# Side-chain replacements in a nanobody against a HicB-like antitoxin

The target was a HicB-like antitoxin domain-containing protein from unclassified Desulfobacteraceae.

Target sequence: MLQNYPVNIIPDENSTVIACFPDVPEAMTVGTDEANALEWAQDALVVALSSYMDDRRDIPEPSFPEPGQKTVPLPSSFAVKLKIYQTKHHQIIKEAA

Starting nanobody: QVQLQESGGGLVQAGGSLRLSCKASGITFSDYIMTWYRQAPGKERELVALINPVDVIFTVDSVKGRFTISRDNVQNTVYLEMNNLKPEDTAVYYCNAIDWRTTESYWGQGTQVTVSS

Folding the sequences together gives this model.
Amino acid sequence: MLQNYPVNIIPDENSTVIACFPDVPEAMTVGTDEANALEWAQDALVVALSSYMDDRRDIPEPSFPEPGQKTVPLPSSFAVKLKIYQTKHHQIIKEAA
Amino acid sequence: QVQLQESGGGLVQAGGSLRLSCKASGITFSDYIMTWYRQAPGKERELVALINPVDVIFTVDSVKGRFTISRDNVQNTVYLEMNNLKPEDTAVYYCNAIDWRTTESYWGQGTQVTVSS
Repeated sequence: MLQNYPVNIIPDENSTVIACFPDVPEAMTVGTDEANALEWAQDALVVALSSYMDDRRDIPEPSFPEPGQKTVPLPSSFAVKLKIYQTKHHQIIKEAA
Repeated sequence: QVQLQESGGGLVQAGGSLRLSCKASGITFSDYIMTWYRQAPGKERELVALINPVDVIFTVDSVKGRFTISRDNVQNTVYLEMNNLKPEDTAVYYCNAIDWRTTESYWGQGTQVTVSS
């Protein structure tokens, strides 16, 4: 289901927080705290996945969250758009095979 | 095992340039966020710049436009090109590798950069 992607939150000594998505490496952000990093992470995820669609690539499926990972939901309207794209994309790949 | 070796530090006059290198062994860059940190005496270690496996780059505002992070995947080396150096850039610079998936982190021993006025 293309809705919730696991995210790694990596803080440092100086309140810098890296948020990165194991399934979507293009969607990495740096924030001033966890909440800030997570907010920017959702925007980064949307932008990255939009680029996958623009490039006609297969959408990376979200992995099962590991212990210690949080998840970032996609906005509902975007998740619907992504699912429609992925359904059509998989049908095209099947017909080409 | 992961080992990181920084080099290229030294004494330079304000306005000068240095290029730091971090040679990595035991990793491939496709699995790691490569990061430069610095620590001035009496201060906390602070992020300077990072580059991830797909070339997403972040650079802190205080050095943006002056410092450039890059990498060479064949040489397994990450670089920090530092231009227009200022005395406030004086610090020990550390290379850090963060496993993209597990968040395990490895540090080099650091290289001293001293900028005189």

Numbering runs sequentially along each chain, without an antibody scheme. Nothing was measured: every structure and outcome here is a computed prediction.

The site combined target strand residues, including Asn8, Ile10, Ile18, Cys20, Met28 and Val30, with loop residues such as Pro22, Pro25 and Glu26. All three of the nanobody's complementarity-determining regions (CDRs) reached it, while its framework met target Asp12, Glu13 and Thr16. Each variant carried replacements in the nanobody and was compared with the template, the best design up to that point.

## Val56Leu, Phe58Tyr and Ile98Phe

In CDR2, Val56 touched target Glu26 and Met28, and Phe58 touched target Val30. Ile98 in CDR3 lay against target Ile10.

The prediction was a large setback. The new residues kept those partners, but binder Arg101 lost its backbone hydrogen bond to target Asn8, and Trp100 and Thr103 lost some packing. The added bulk may have displaced CDR3.

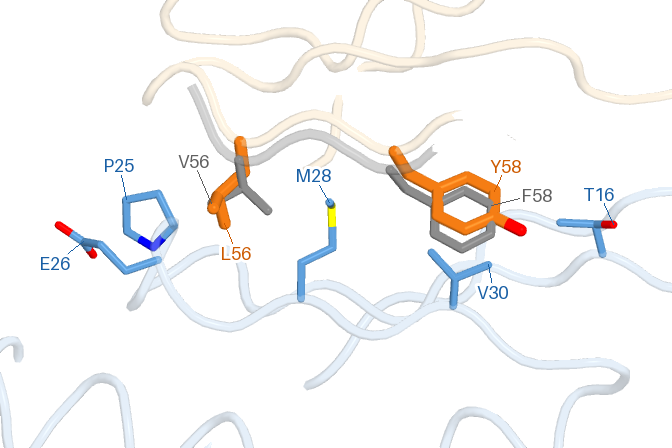
Val56Leu and Phe58Tyr near target Glu26, Met28 and Val30, with old side chains gray, new ones orange and target residues blue. Only one of the repeated predictions is pictured each time, with dashes for its possible hydrogen bonds; some don't hold up in repeat predictions, and the text doesn't count them.

## Ile33Tyr and Arg101Ser

Ile33 in CDR1 rested on target Cys20 and Met28. Arg101 in CDR3 packed against target Pro22 and made a backbone hydrogen bond to target Asn8.

Computed binding was much weaker, and the nanobody could not be placed reliably. Tyrosine may have crowded the interface, or serine left it underfilled.

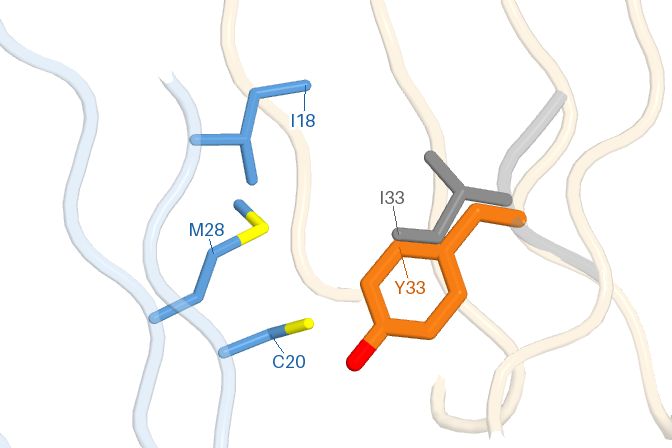
Ile33Tyr beside target Ile18, Cys20 and Met28.

## Ile33Phe and Val56Tyr

Both original residues touched target Met28, with Ile33 also reaching Cys20 and Val56 reaching Glu26.

The predicted outcome was a large loss of affinity, with no dependable binding geometry. Two rigid rings may have been too much to fit around the same methionine.

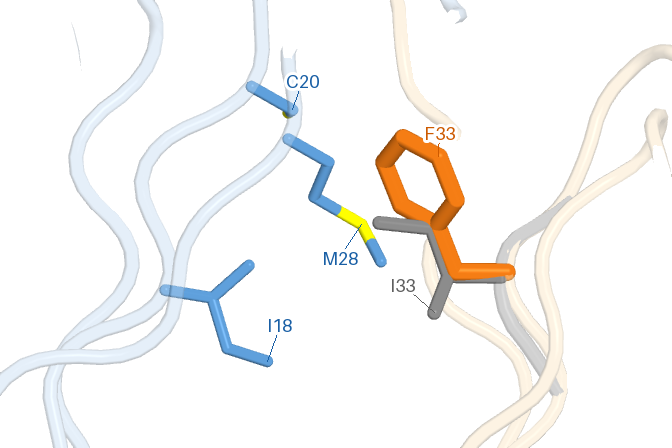
Ile33Phe, overlaid on the template's pose, with target Ile18, Cys20 and Met28.

## Leu50Trp and Phe58Tyr

Leu50 in CDR2 covered target Ile18 and Met28, while Phe58 met target Val30.

Predicted affinity fell relative to the template. Both new rings kept these contacts and Trp50 added target Thr29, but binder Val56 lost target Met28. The indole may have gained its reach at a neighbor's expense.

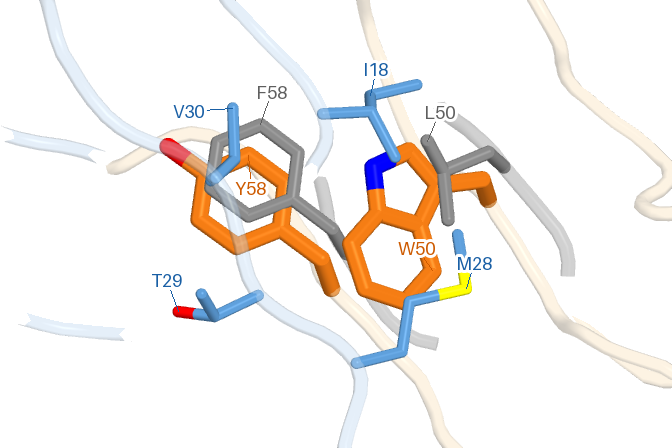
Leu50Trp and Phe58Tyr with target Ile18, Met28, Thr29 and Val30.

## Asp99Asn and Trp100Tyr

In CDR3, Asp99 had no lasting target contact. Trp100 packed against target Cys20, Phe21, Pro22 and Pro25, hydrogen-bonded to the Pro22 backbone, and used its own backbone to bond to target Asn8.

The pair was a predicted improvement and became the template. Tyr100 kept the Asn8 bond and both prolines but gave up the other contacts, and Asn99 still had no steady partner. The contacts did not explain the gain. A smaller ring may have fitted better, or removing a negative charge may have suited this acidic target.

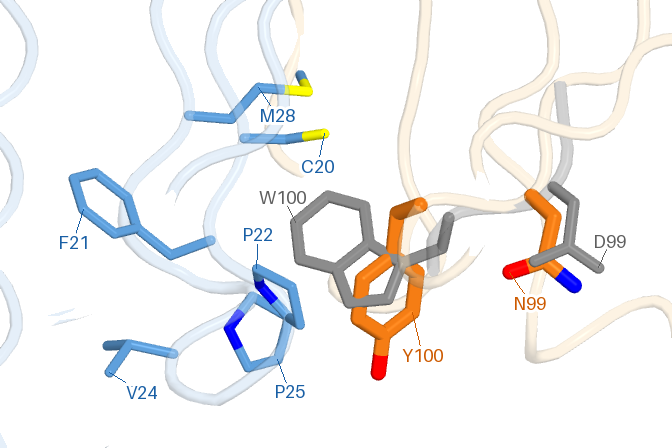
Trp100Tyr and Asp99Asn near target Cys20, Phe21, Pro22 and Pro25.

## Asn52Thr, Val56Leu and Arg101Asn

Asn52 in CDR2 hydrogen-bonded to the backbone of target Pro25 and, like Val56, touched target Met28. Val56 also met target Glu26, and Arg101 engaged target Asn8 and Pro22.

Modelled binding weakened sharply, leaving the pose uncertain. Threonine, shorter than asparagine, may have been unable to reach the target backbone, although either accompanying replacement could have contributed.

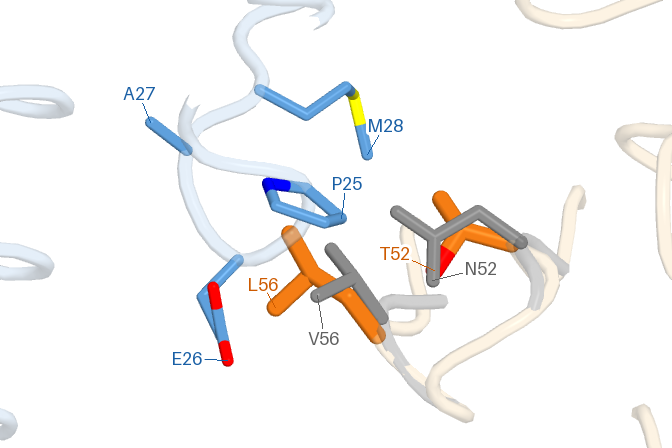
Val56Leu and Asn52Thr beside target Pro25, Glu26 and Met28.

## Leu50Gly, Asn52Leu and Arg101Lys

Leu50 packed on target Ile18 and Met28, Asn52 bonded to the target Pro25 backbone, and Arg101 met target Asn8 and Pro22.

A large loss of affinity was predicted, and no trustworthy pose emerged. Lysine preserved the charge, but glycine removed a hydrophobic side chain and leucine cannot make a side-chain hydrogen bond, so CDR2 plausibly lost its hold.

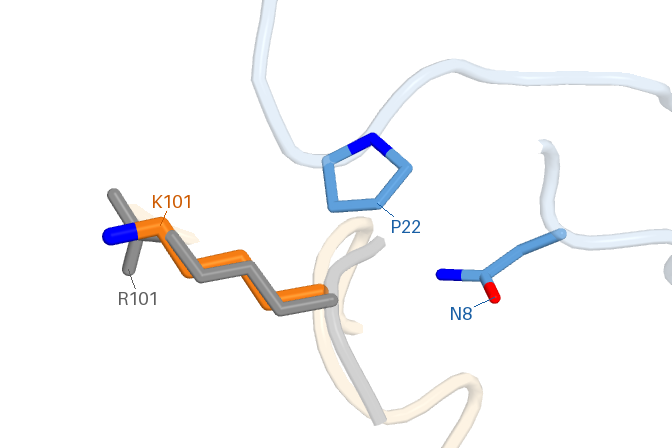
Arg101Lys with target Asn8 and Pro22.

## Ile33Tyr, Val54Arg and Arg101Ser

Val54 in CDR2 touched target Pro25 and Glu26. Ile33 sat on target Cys20 and Met28, and Arg101 against target Asn8 and Pro22.

Expected affinity dropped far below the template's, without a reliable placement. Arginine can pair with glutamate, but any such attraction apparently could not offset the other two replacements, which had already fared poorly together.

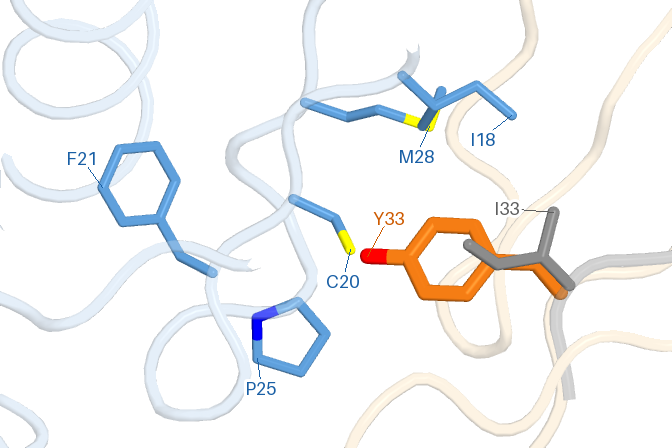
Ile33Tyr among target Ile18, Cys20, Pro25 and Met28.

## Pro53Tyr, Val54Trp and Phe58Trp

Within CDR2, Pro53 had no consistent partner, Val54 met target Pro25 and Glu26, and Phe58 met target Val30.

The prediction was an improvement, and this variant became the template, with Asn99 and Tyr100 retained. The tryptophans kept their predecessors' partners, while Tyr53 made no steady contact. Binder Leu47 gained target Ile18, Leu50 gained target Val30, and Glu44 touched target Glu13. In exchange, binder Tyr37 lost a hydrogen bond to target Asp12, and Ile98 slipped from target Ile10.

Broader rings may have covered the target better and settled the leucines against its hydrophobic strands, but no single replacement could be credited.

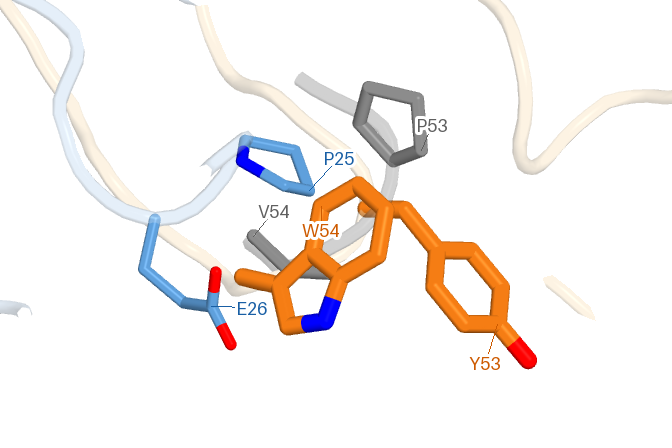
Val54Trp and Pro53Tyr near target Pro25 and Glu26.

## Trp58Tyr, Tyr100Trp and Arg101Phe

Trp58 lay on target Val30. In this template Tyr100 touched target Cys20, Pro22 and Pro25, Arg101 touched Pro22, and both backbones bonded to target Asn8.

Computed binding was far weaker. The new residues kept all of these except Cys20, but binder Arg45 lost its backbone bond to target Glu13, and Leu47 left target Ile18. These framework losses suggested a shift of the whole nanobody.

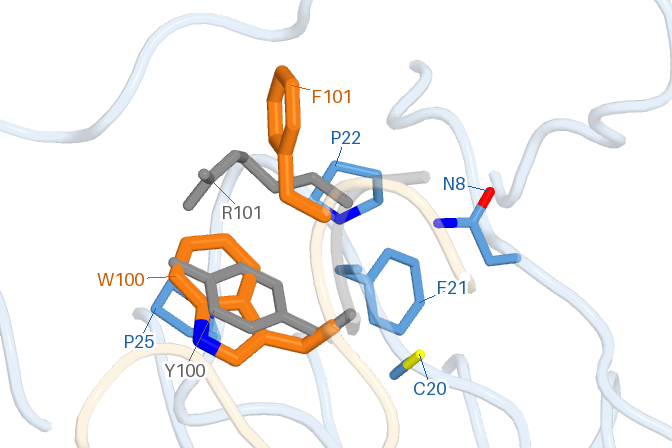
Tyr100Trp and Arg101Phe with target Asn8, Cys20, Pro22 and Pro25.

## Trp54Thr, Trp58Met and Tyr100Val

Trp54 covered target Pro25 and Glu26, Trp58 covered target Val30, and Tyr100 spanned target Cys20 and both prolines while bonding to Asn8.

The predicted result was a steep loss of affinity. Thr54 and Met58 kept their partners, with Met58 adding target Thr29, but Val100 retained only the backbone bond. Removing three rings probably cost more packing than new contacts, including binder Tyr53 on target Pro25, could restore.

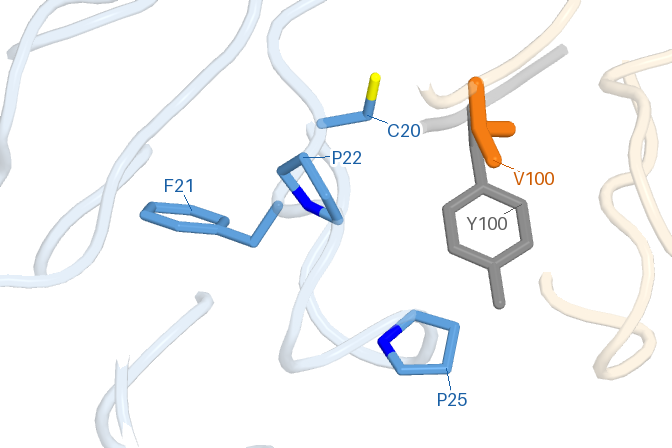
Tyr100Val facing target Cys20, Phe21, Pro22 and Pro25.

## Tyr100Trp and Arg101Ile

Both original residues touched target Pro22 and bonded to target Asn8, with Tyr100 also reaching Cys20 and Pro25.

Modelled affinity was far below that of the template. The backbone bonds survived, but Trp100 traded target Cys20 for Phe21, and Ile101 missed target Pro22. Intact backbone bonds were apparently not enough once the side chains fitted differently.

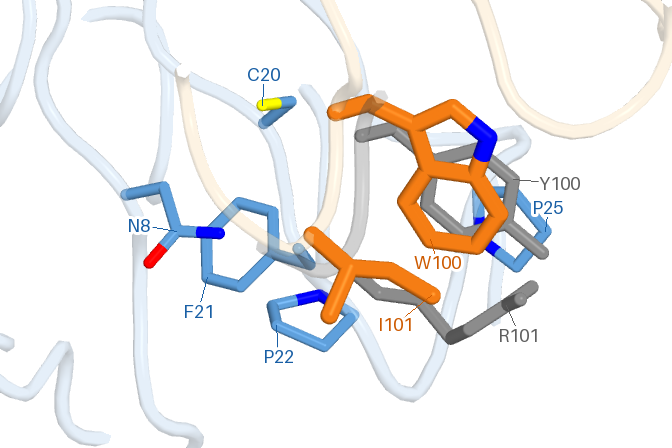
Tyr100Trp and Arg101Ile with target Asn8, Cys20, Phe21 and Pro22.

## Leu50Thr, Trp54Met and Val56Arg

Leu50 bridged target Ile18, Met28 and Val30. Trp54 touched target Pro25 and Glu26, and Val56 touched target Glu26 and Met28.

This was a major predicted setback. Thr50 kept only Met28 and Met54 only Glu26. Arg56 hydrogen-bonded to the target Met28 backbone but formed no salt bridge with Glu26, and binder Asn52 gained a bond to the Glu26 backbone. The polar gains probably could not repay the lost hydrophobic packing.

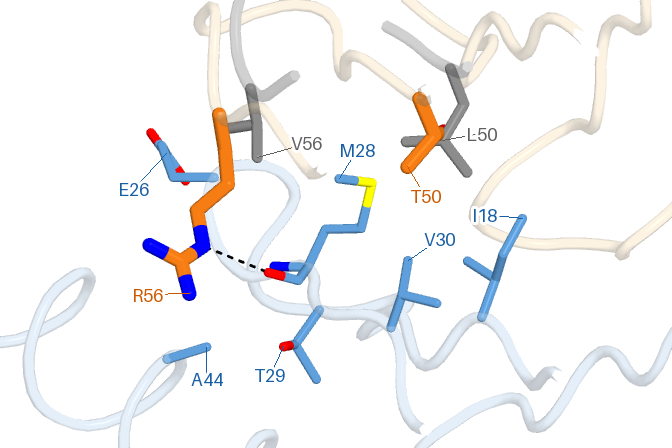
Val56Arg and Leu50Thr near target Ile18, Glu26, Met28 and Val30.

## Arg101Ser and Thr103Pro

Arg101 met target Asn8 and Pro22, while Thr103 in CDR3 packed against target Asn8 and Ile10.

Binding was computed to be weaker. Pro103 kept both partners and Ser101 kept the backbone bond, but the Pro22 contact vanished, as did that between binder Val56 and target Glu26. Serine was probably too short to reach the proline.

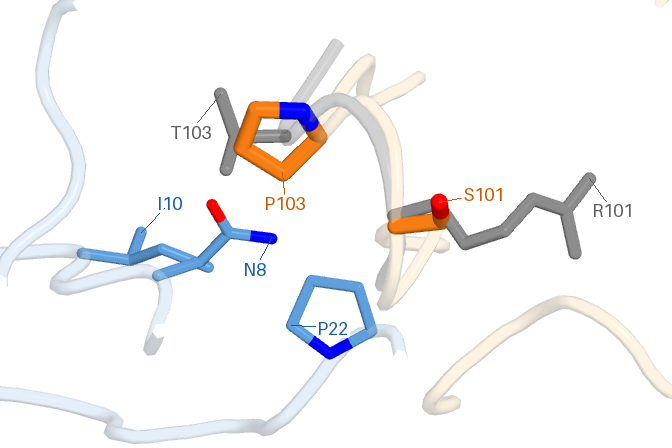
Arg101Ser and Thr103Pro beside target Asn8, Ile10 and Pro22.

## Tyr100Val and Arg101Leu

Tyr100 lay across target Cys20, Pro22 and Pro25, with Arg101 also on Pro22. Both bonded to target Asn8.

A large affinity loss was predicted. Leu101 preserved arginine's contacts, whereas Val100 again kept only its backbone bond. The missing ring was a likely cause, though the lost positive charge may also have mattered.

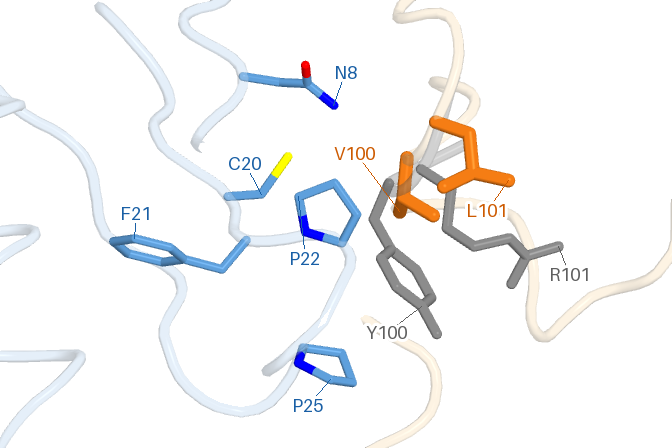
Tyr100Val and Arg101Leu with target Asn8, Cys20, Pro22 and Pro25.

## Ile33Pro, Ile98Val and Tyr100Glu

Ile33 packed on target Cys20 and Met28, Ile98 only grazed target Ile10 and Ile18, and Tyr100 covered target Cys20 and the two prolines.

Expected affinity fell far short of the template's, and the pose was unresolved. Glutamate offered a charge to a largely nonpolar patch, and proline may have distorted the backbone at position 33.

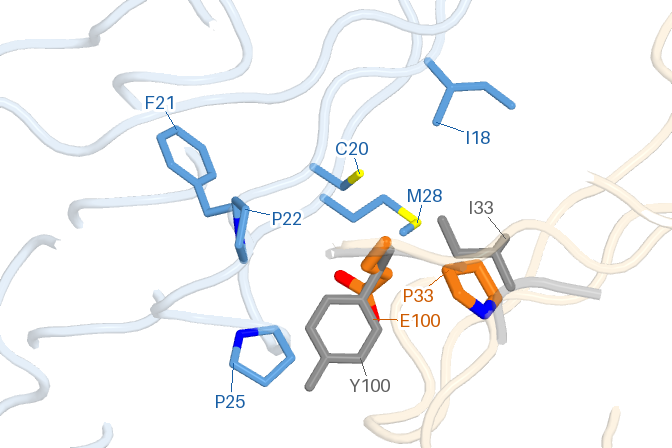
Tyr100Glu and Ile33Pro near target Cys20, Pro22, Pro25 and Met28.

## Trp54Val, Trp58Phe and Tyr100Trp

These replacements restored three starting residues. Trp54 had touched target Pro25 and Glu26, Trp58 target Val30, and Tyr100 target Asn8, Cys20, Pro22 and Pro25.

The prediction was a large setback. Val54 and Phe58 kept their partners, but Trp100 missed target Cys20 and Pro25, and binder Ile33 also left Cys20. Since Tyr53 and Asn99 remained, the template's advantage probably depended on at least one of the three reverted positions.

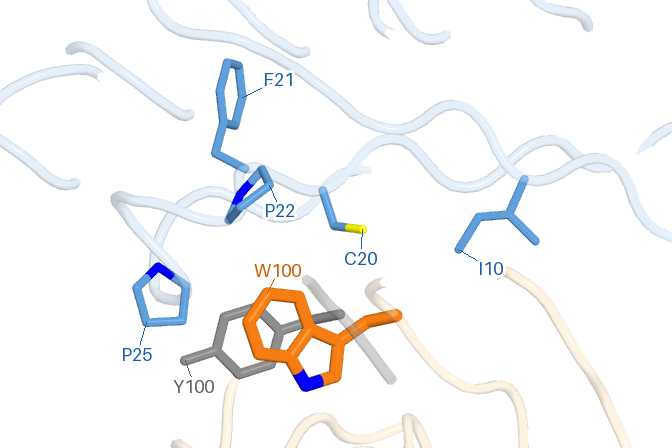
Tyr100Trp with target Cys20, Phe21, Pro22 and Pro25.

## The final design and the target's preferences

The best design carried Pro53Tyr, Val54Trp, Phe58Trp, Asp99Asn and Trp100Tyr. It was predicted to bind far better than the starting nanobody, with a confidently modelled interface.

Final sequence: QVQLQESGGGLVQAGGSLRLSCKASGITFSDYIMTWYRQAPGKERELVALINYWDVIWTVDSVKGRFTISRDNVQNTVYLEMNNLKPEDTAVYYCNAINYRTTESYWGQGTQVTVSS

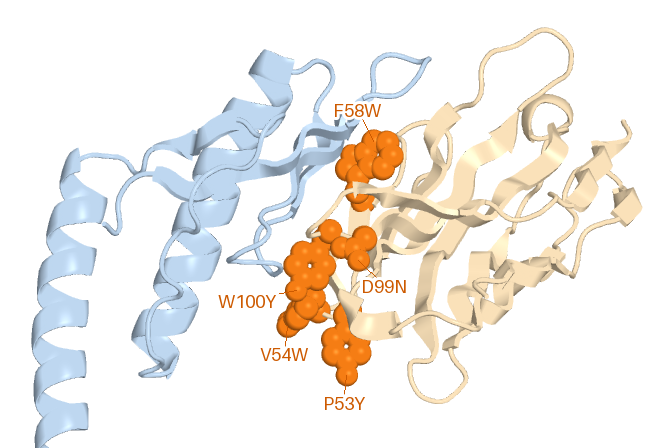
The whole final complex, with the target pale blue, the binder pale orange and side chains that differ from the start as orange spheres.

The predictions favored aliphatic binder residues at 33, 50 and 56 around target Met28, with Asn52 bonding to the target Pro25 backbone. They favored broad rings nearby: binder Trp54 on target Pro25 and Glu26, and Trp58 on target Val30. In CDR3, they favored tyrosine at 100 across target Cys20, Pro22 and Pro25, and arginine at 101, with both backbones bonded to target Asn8. Binder Thr103 and the framework completed the interface.

Disfavored variants included those with rings or proline at 33, no amide at 52, small residues or tryptophan at 50, valine or glutamate at 100, or any replacement of Arg101. Because every variant combined replacements, these preferences remain inferences. Overall, the predictions favored preserving close nonpolar packing over trading it for extra polar contacts.